# Designing a minibinder against a four-helix bundle protein from Pseudomonadota

The binder covers a largely helical surface of this four-helix bundle protein, where aromatic and aliphatic side chains lie among charged ones. It is a 69-residue minibinder that meets the target with two helices. All structures and binding effects described here are computed predictions, and none has been measured.

Target sequence: MTQKIRDHKDLEVWKKGKTLVKEIYLITAQFPPTEKYNLSSQMQRAAISIPANIAEGYMRASRKEYLQFLAIASGSASELETLIIIAAELGFIKPAQTIILSKTADDLRRMLFGLRQKLAQTPKPNTQNPIAA

Starting binder sequence: MTEEEKERTKKELKEAIKELREISDKQKEAKKTSPPDSPEIQKLKREIFGILDLMEMLIEILKELEEEE

Predicted complex (target, then binder):
Amino acid sequence: MTQKIRDHKDLEVWKKGKTLVKEIYLITAQFPPTEKYNLSSQMQRAAISIPANIAEGYMRASRKEYLQFLAIASGSASELETLIIIAAELGFIKPAQTIILSKTADDLRRMLFGLRQKLAQTPKPNTQNPIAA
Amino acid sequence: MTEEEKERTKKELKEAIKELREISDKQKEAKKTSPPDSPEIQKLKREIFGILDLMEMLIEILKELEEEE
Repeated sequence: MTQKIRDHKDLEVWKKGKTLVKEIYLITAQFPPTEKYNLSSQMQRAAISIPANIAEGYMRASRKEYLQFLAIASGSASELETLIIIAAELGFIKPAQTIILSKTADDLRRMLFGLRQKLAQTPKPNTQNPIAA
Repeated sequence: MTEEEKERTKKELKEAIKELREISDKQKEAKKTSPPDSPEIQKLKREIFGILDLMEMLIEILKELEEEE
């Protein structure tokens, strides 16, 4: 009996992404309401992109496609980490909150990397036929 | 029953992902003309988290169904 391509770490990574979305919405609510550079929206978009792309990749039958969506999620996590640093430098995020958010984003990138490495290994072929009509 | 349920759940998750992206885009557009604490922005925020909660449930169902196979 062979292990599935997907394991429970997909759900763990997804849940971490959902938690990060929540944290980003909470912190960006404290940003200046007239922010001209649209920083809060960029952070929220990057955060949402993470669980969205993990879920999209999870739905794909192809490991190659799954890896592509996980790469997009990883890029969004990196973008978000950069935006957190910028917001902190502008004084929008307190230092203690910056440390927590940066660690969460970094943990998520590490989890995504681990999942991508596992999926990139050479496994048994995925040759299951769909249910025939 | 399990395969039918699995395909229905996958379809629902696909729809939820599409809706999440659409509502996220709506919120981005609304922020161009409304303050962050406006009722419209807060409503869209609630919808985003509602969809994320739904997606979590759907993924857990799919994981459980795949474990039975």

Each design adds substitutions to the working design, the best binder so far, and is compared with it. Residues belong to the binder unless labeled as the target's.

## Design 1

For the Phe49Tyr/Asp53Glu/Glu66Val variant, predicted binding deteriorates. On helix 2, Tyr49 keeps target Lys22 and Tyr25 but loses target Val21, perhaps because its hydroxyl suits that nonpolar spot poorly. Glu53 adds a salt bridge to target Lys22, while Val66 trades a hydrogen bond with target Tyr58 for packing near the target's C-terminus. The starting binder remains the working design.

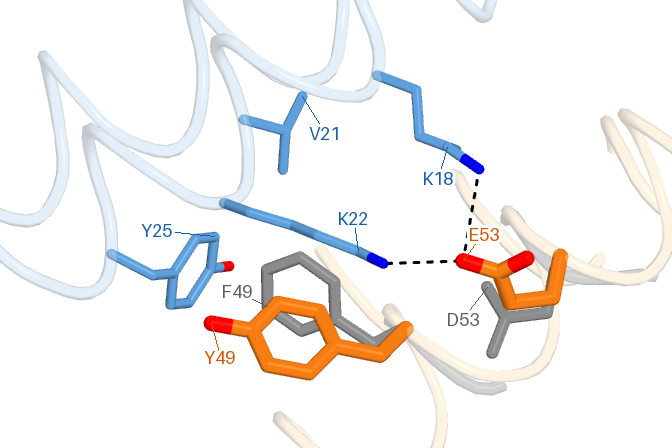
Phe49Tyr and Asp53Glu beside target Lys18, Val21, Lys22 and Tyr25, with old side chains gray, new ones orange and target residues blue. Here and below, any dashes link polar atoms that lie close in one sampled model; the text follows the consensus of the predictions, so the two can differ.

## Design 2

Leu52Arg/Met55Val receives the verdict of a greatly impaired binder in the model. Leu52 originally packs against target Lys18, Val21 and Pro51, and Met55 against target Trp14. Now the binder sits differently, with Arg52 pairing with target Glu12 and Val55 making no lasting contact. A charge and a shorter side chain probably fit this hydrophobic patch badly.

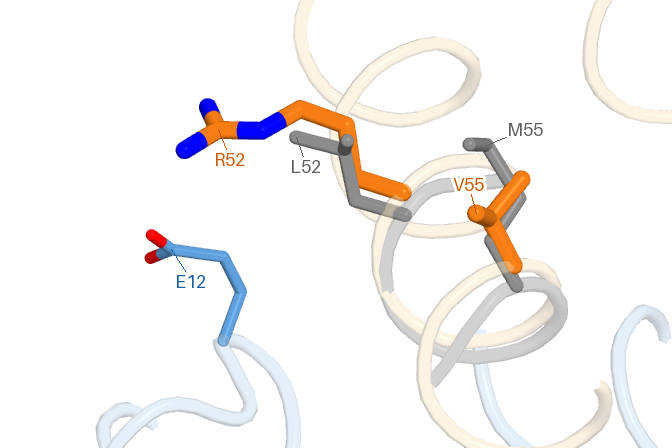
Leu52Arg and Met55Val with target Glu12, the old binder overlaid on the new pose.

## Design 3

The predicted verdict on Leu20Asn/Lys31Gly/Glu67Gln is reduced binding. Helix 1 loses both the packing of Leu20 against target Ile48 and the hydrogen bond from Lys31 to target Gln44, and the pose shifts. Position 67 only grazes the target to begin with, so the helix 1 losses are the likelier cause.

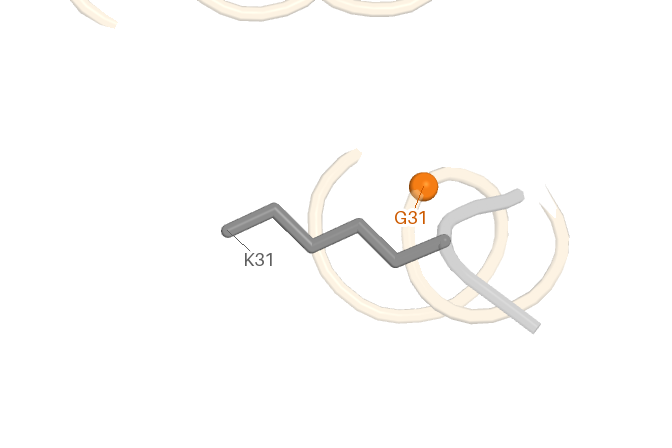
Lys31Gly, with the old binder overlaid on the new pose and no target residue close enough to draw.

## Design 4

Modeling suggests that, upon Phe49Gln/Glu60Asn/Glu66Lys, the binder loses much of its affinity. Gln49 only brushes target Lys22, where the phenyl ring also covers target Val21 and Tyr25. Neutral Asn60 stays against target Leu11 but loses the salt bridge to target Lys15. Lys66 hydrogen-bonds to the backbone of target Tyr58, apparently too little to compensate.

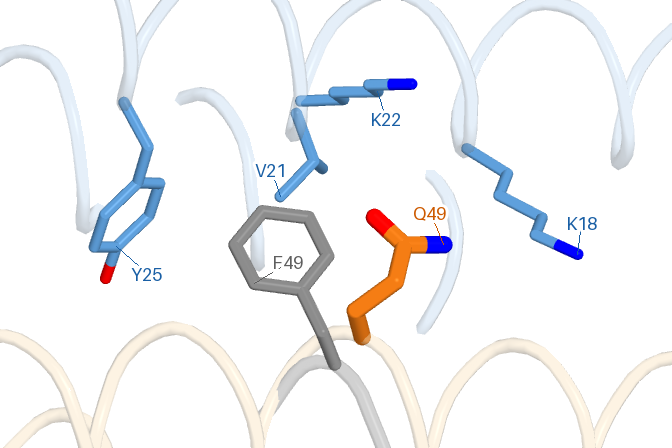
Phe49Gln beside target Lys18, Val21, Lys22 and Tyr25.

## Design 5

The modeled complex suggests that Leu13Trp/Lys31Arg/Leu62Ala greatly loosens binding. Trp13 spreads from target Met59 onto target Ala55 and Tyr58, while the small Ala62 loses its hold on that tyrosine. Arg31 gives up the hydrogen bond to target Gln44 and only skims the surface. The wider reach of the tryptophan does not appear to offset these losses.

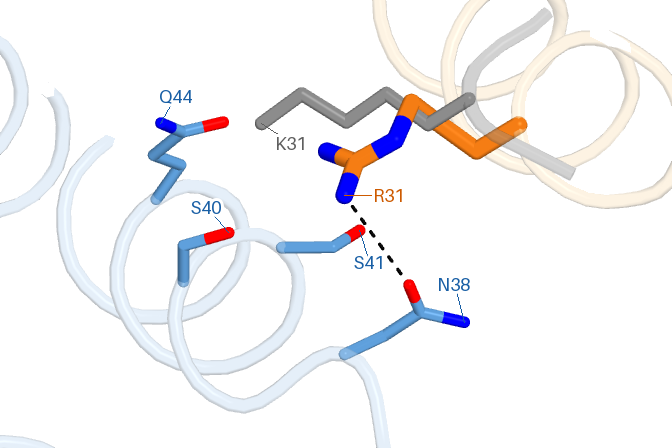
Lys31Arg near target Asn38, Ser40, Ser41 and Gln44.

## Design 6

For the Arg21Gln/Leu52Tyr/Glu56Thr variant, predicted binding deteriorates sharply. The model cannot place the binder reliably, so only the old contacts offer clues. Arg21 pairs with target Glu56, and the binder's own Glu56 pairs with target Lys15 and Lys18. Removing both charges while enlarging the well-packed Leu52 plausibly undermines both helices.

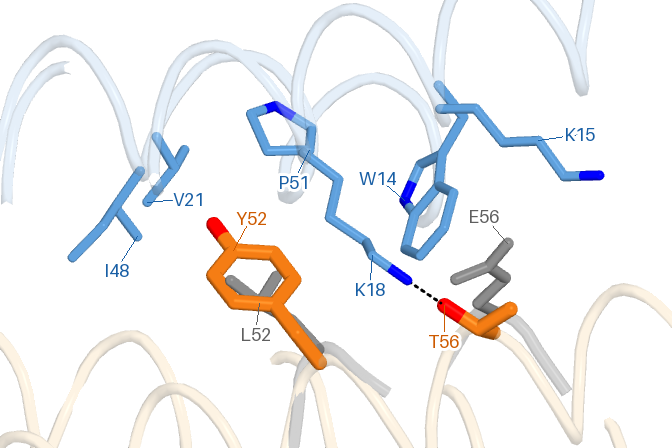
Leu52Tyr and Glu56Thr with target Trp14, Lys15, Lys18, Val21, Ile48 and Pro51.

## Design 7

The computed verdict for Arg21Pro/Lys31Ser/Met55Phe is a severely impaired binder, with no dependable placement on the target. Proline cannot replace the bonds from Arg21 to target Asn53 and Glu56, and it tends to break helices. Serine has less reach than Lys31, and a rigid phenyl ring may fit against target Trp14 less well than methionine.

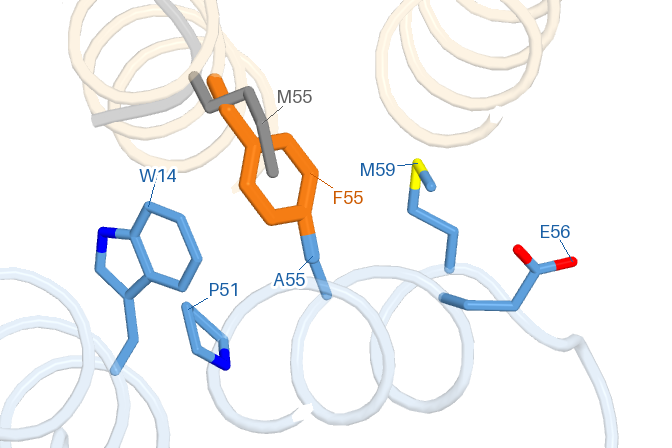
Met55Phe with target Trp14, Pro51, Ala55, Glu56 and Met59.

## Design 8

The verdict on Met55Gln/Leu62Met is greatly reduced binding, as predicted. Gln55 still lies against target Trp14 and adds a hydrogen bond to it, Met62 keeps target Tyr58, and new contacts form with target Tyr37. These contacts do not explain the drop, though burying a polar amide in place of methionine could be costly.

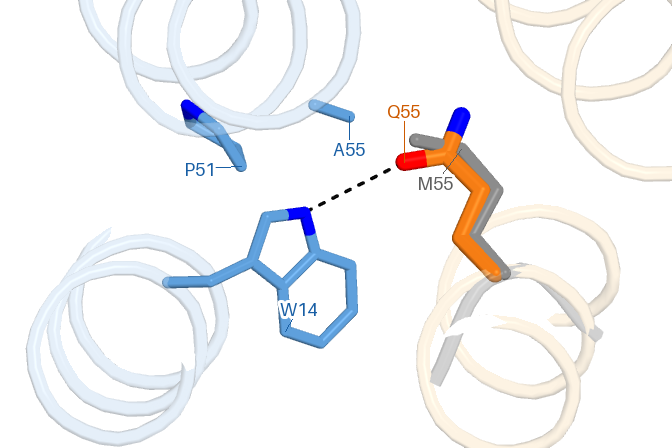
Met55Gln beside target Trp14, Pro51 and Ala55.

## Design 9

Modeling suggests that, upon Lys31Arg/Glu66Phe, the binder gains affinity. Arg31 hydrogen-bonds to target Ser40 in place of target Gln44. Near the end of helix 2, Phe66 replaces a hydrogen bond to target Tyr58 with packing against that ring and target Arg6, both good partners for an aromatic side chain. Ile59 also reaches target Tyr58. Neither substitution can be credited alone, and both pass into the working design.

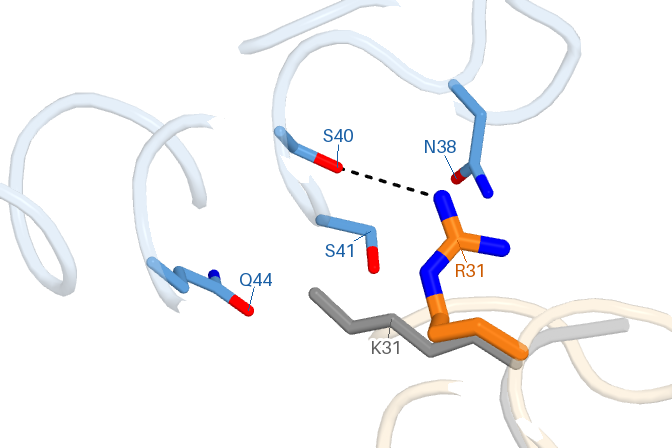
Lys31Arg near target Asn38, Ser40, Ser41 and Gln44.

## Design 10

The modeled complex suggests that Leu20Phe/Glu60Asp greatly loosens binding relative to the new working design. Phe20 extends from target Ile48 to target Pro51 and Ala52, but Ile48 and Phe49 lose their contacts with target Ile48 and Val21 respectively, which may signal crowding. Asp60 keeps its charge yet seems too short to pair with target Lys15.

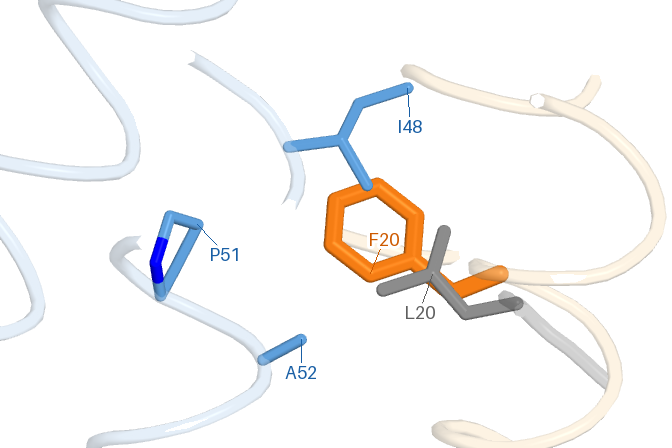
Leu20Phe against target Ile48, Pro51 and Ala52.

## Design 11

For the Ile17Trp/Glu56Asp variant, predicted binding deteriorates badly, and no trustworthy pose emerges. Ile17 normally lies against target Ala55 and Glu56, where an indole may not fit. On helix 2, shortening Glu56 could pull its carboxylate away from target Lys15 and Lys18.

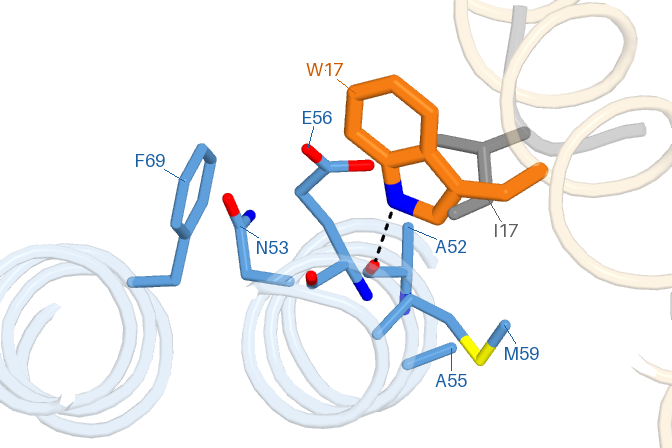
Ile17Trp with target Ala52, Asn53, Ala55, Glu56, Met59 and Phe69.

## Design 12

Arg31His/Glu56Lys is judged a greatly impaired binder by the model. His31 exchanges target Ser40 for packing on target Ser41 and a hydrogen bond to target Gln44. Lys56 still touches target Trp14 but forfeits the salt bridges to target Lys15 and Lys18. Reversing the charge beside these lysines is the likelier source of harm.

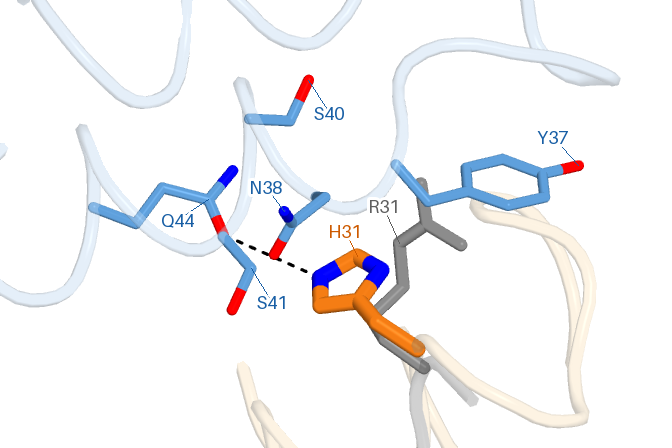
Arg31His near target Tyr37, Asn38, Ser40, Ser41 and Gln44.

## Design 13

The predicted verdict on Lys14Arg/Gln27Val/Lys45Val is improved binding. Arg14 packs against target Met59 as the lysine does. Val27 on helix 1 and Val45 on helix 2 both keep contact with target Tyr25, plausibly giving its ring a more hydrophobic surround, and Ser24 hydrogen-bonds to it in place of Gln27. Arg31 gains a bond to the backbone of target Thr28, and Pro36 meets target Ala29, although some helix 2 packing lapses. All three substitutions join the working design, their separate shares unknown.

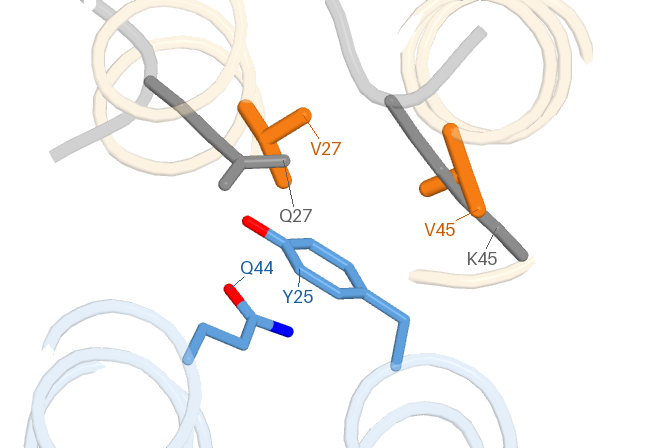
Gln27Val and Lys45Val with target Tyr25 and Gln44.

## Design 14

Modeling suggests that, upon Asp25Glu/Leu58Tyr, the binder retains about the same affinity. Neither position holds a steady contact with the target before or after, which probably explains the tolerance. The bond from Arg31 to target Thr28 disappears at no evident cost, and the working design stays as it is.

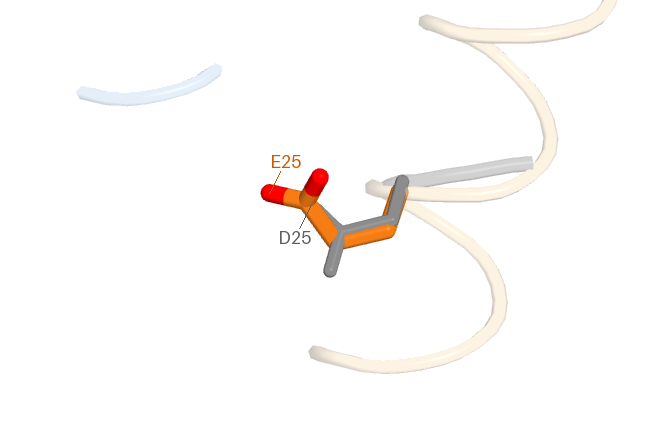
Asp25Glu, with no target residue near enough to draw.

## Design 15

The modeled complex suggests that Glu56Lys/Phe66Ala greatly loosens binding. Lys56 loses its salt bridges and sits close to the like charge of target Lys15, and neighboring Glu60 also lets go of that lysine. Ala66 no longer reaches target Arg6 or Tyr58. The parallel with design 12 points to the charge reversal, though the missing ring may contribute.

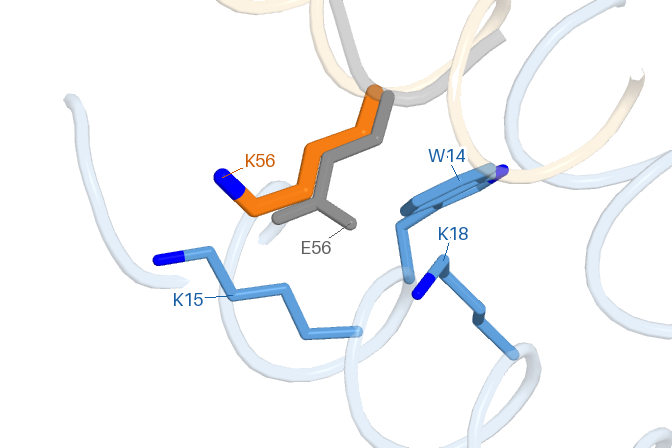
Glu56Lys beside target Trp14, Lys15 and Lys18.

## Design 16

For the Ile17Leu/Phe66Gln variant, predicted binding deteriorates. Leu17 keeps target Glu56 but shifts from target Ala55 to Ala52, and helix 1 loses other contacts, including the bond from Ser24 to target Tyr25. Gln66 hydrogen-bonds to target Tyr58 but leaves target Arg6. Either the altered branching or the lost ring could be responsible.

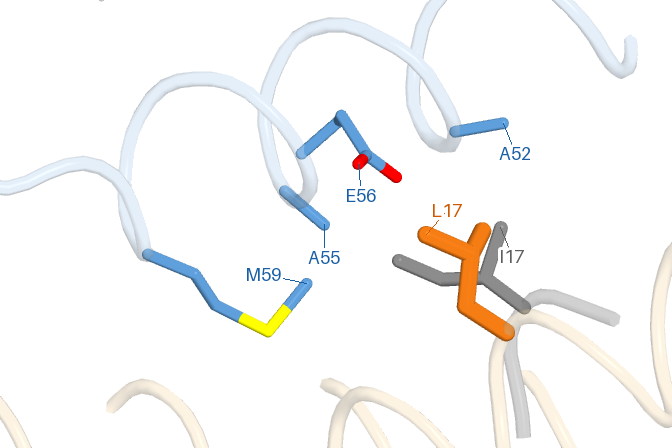
Ile17Leu with target Ala52, Ala55, Glu56 and Met59.

## Design 17

The computed verdict for Leu20Met/Lys32Gly/Phe66Asp is a roughly equivalent binder. Flexible Met20 keeps target Ile48 and adds target Ala52, while Gly32 sheds only a glancing contact with target Tyr37. Asp66 forms a salt bridge with target Arg6, which may make up for the lost aromatic packing. The substitutions are not carried forward.

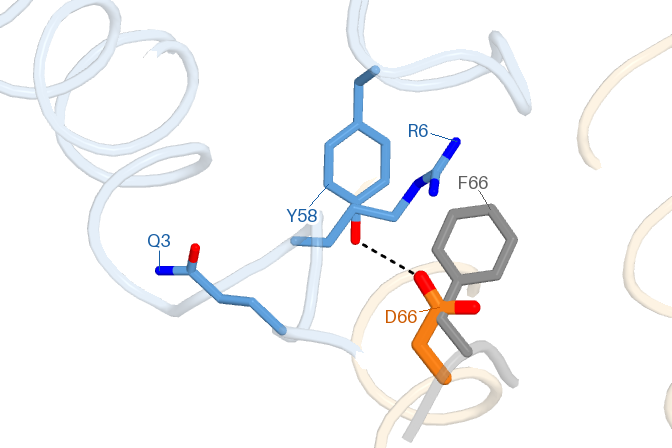
Phe66Asp near target Gln3, Arg6 and Tyr58.

## Design 18

The predicted verdict on Val27Trp/Glu60Trp/Phe66Gln is greatly reduced binding. Trp27 touches target Tyr25 and Gln44, but Arg31 loses its bonds to target Thr28 and Ser40, perhaps displaced by the large ring. Trp60 hardly meets target Leu11 and cannot pair with target Lys15. Gln66 again trades packing for a hydrogen bond to target Tyr58.

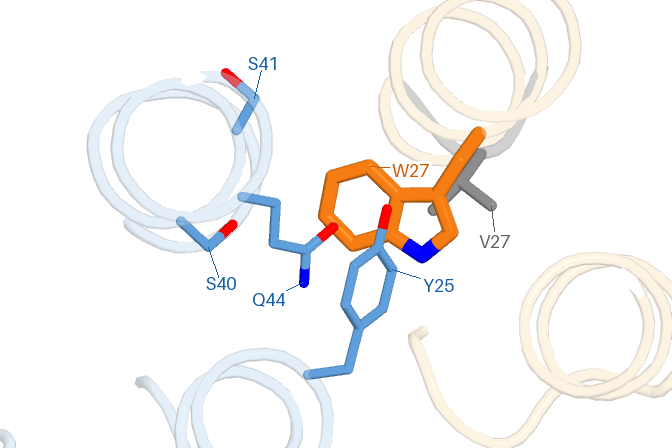
Val27Trp with target Tyr25, Ser40, Ser41 and Gln44.

## Design 19

Modeling suggests that, upon Leu13Ala/Arg21Asn/Ile59Val, the binder loses much of its affinity. Ala13 keeps target Met59 but loses target Ala55, and Asn21 gives up the salt bridge to target Glu56. Val59 retains target Leu11 but falls short of target Trp14 and Tyr58. All three side chains shrink, probably leaving the interface underpacked.

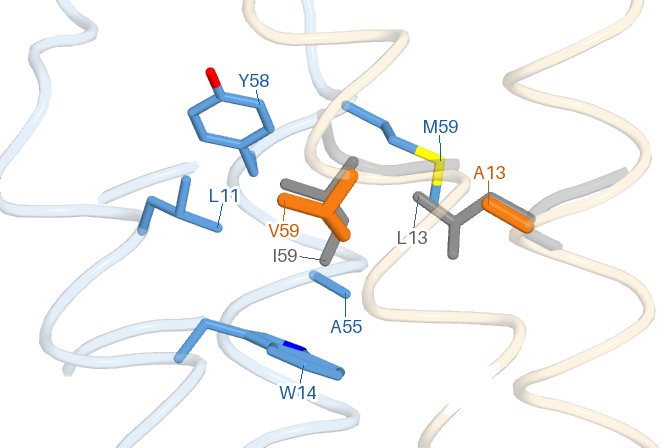
Ile59Val and Leu13Ala with target Leu11, Trp14, Ala55, Tyr58 and Met59.

## What this target wants from a binder

The best binder overall is design 13, which differs from the start by Lys14Arg/Gln27Val/Lys31Arg/Lys45Val/Glu66Phe. It has a confidently modeled interface and is predicted to bind better than the starting binder.

Final binder sequence: MTEEEKERTKKELREAIKELREISDKVKEARKTSPPDSPEIQKLVREIFGILDLMEMLIEILKELFEEE

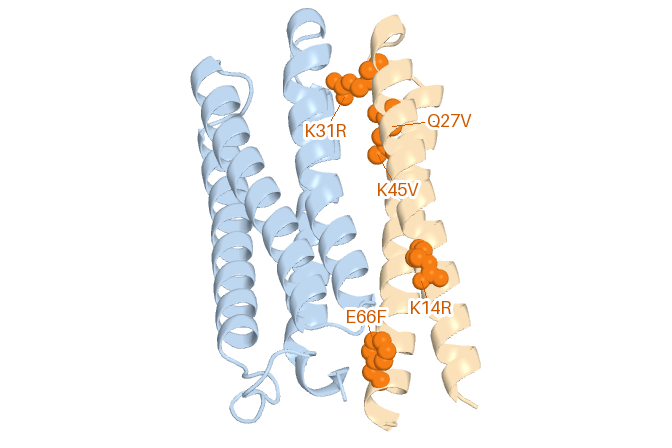
The whole final complex, with the target pale blue, the binder pale orange and side chains that differ from the start as orange spheres.

Because substitutions always come in groups, preferences at single positions are inferences. On helix 2, the predictions favor a hydrophobic stripe of Phe49, Leu52, Met55 and Ile59 over target Leu11, Trp14, Val21 and Tyr25. Beside it they favor acids facing target Lys15, Lys18 and Lys22: Asp53, and especially the full-length glutamates Glu56 and Glu60. Position 66 does best with phenylalanine or aspartate, each of which engages target Arg6.

On helix 1, the predictions favor Leu13, Ile17 and leucine or methionine at position 20 against target Met59, Ala55 and Ile48, with Arg21 paired to target Glu56. They also favor Val27 and helix 2's Val45 around target Tyr25, with Arg31 hydrogen-bonding nearby.

The changes to avoid, according to the models, are positive charge facing the target's lysines, shortened salt-bridging side chains, polar or smaller residues in the hydrophobic stripe, and bulky aromatics at positions 13, 17, 20 and 27. Touching more of the target does not by itself predict tighter binding.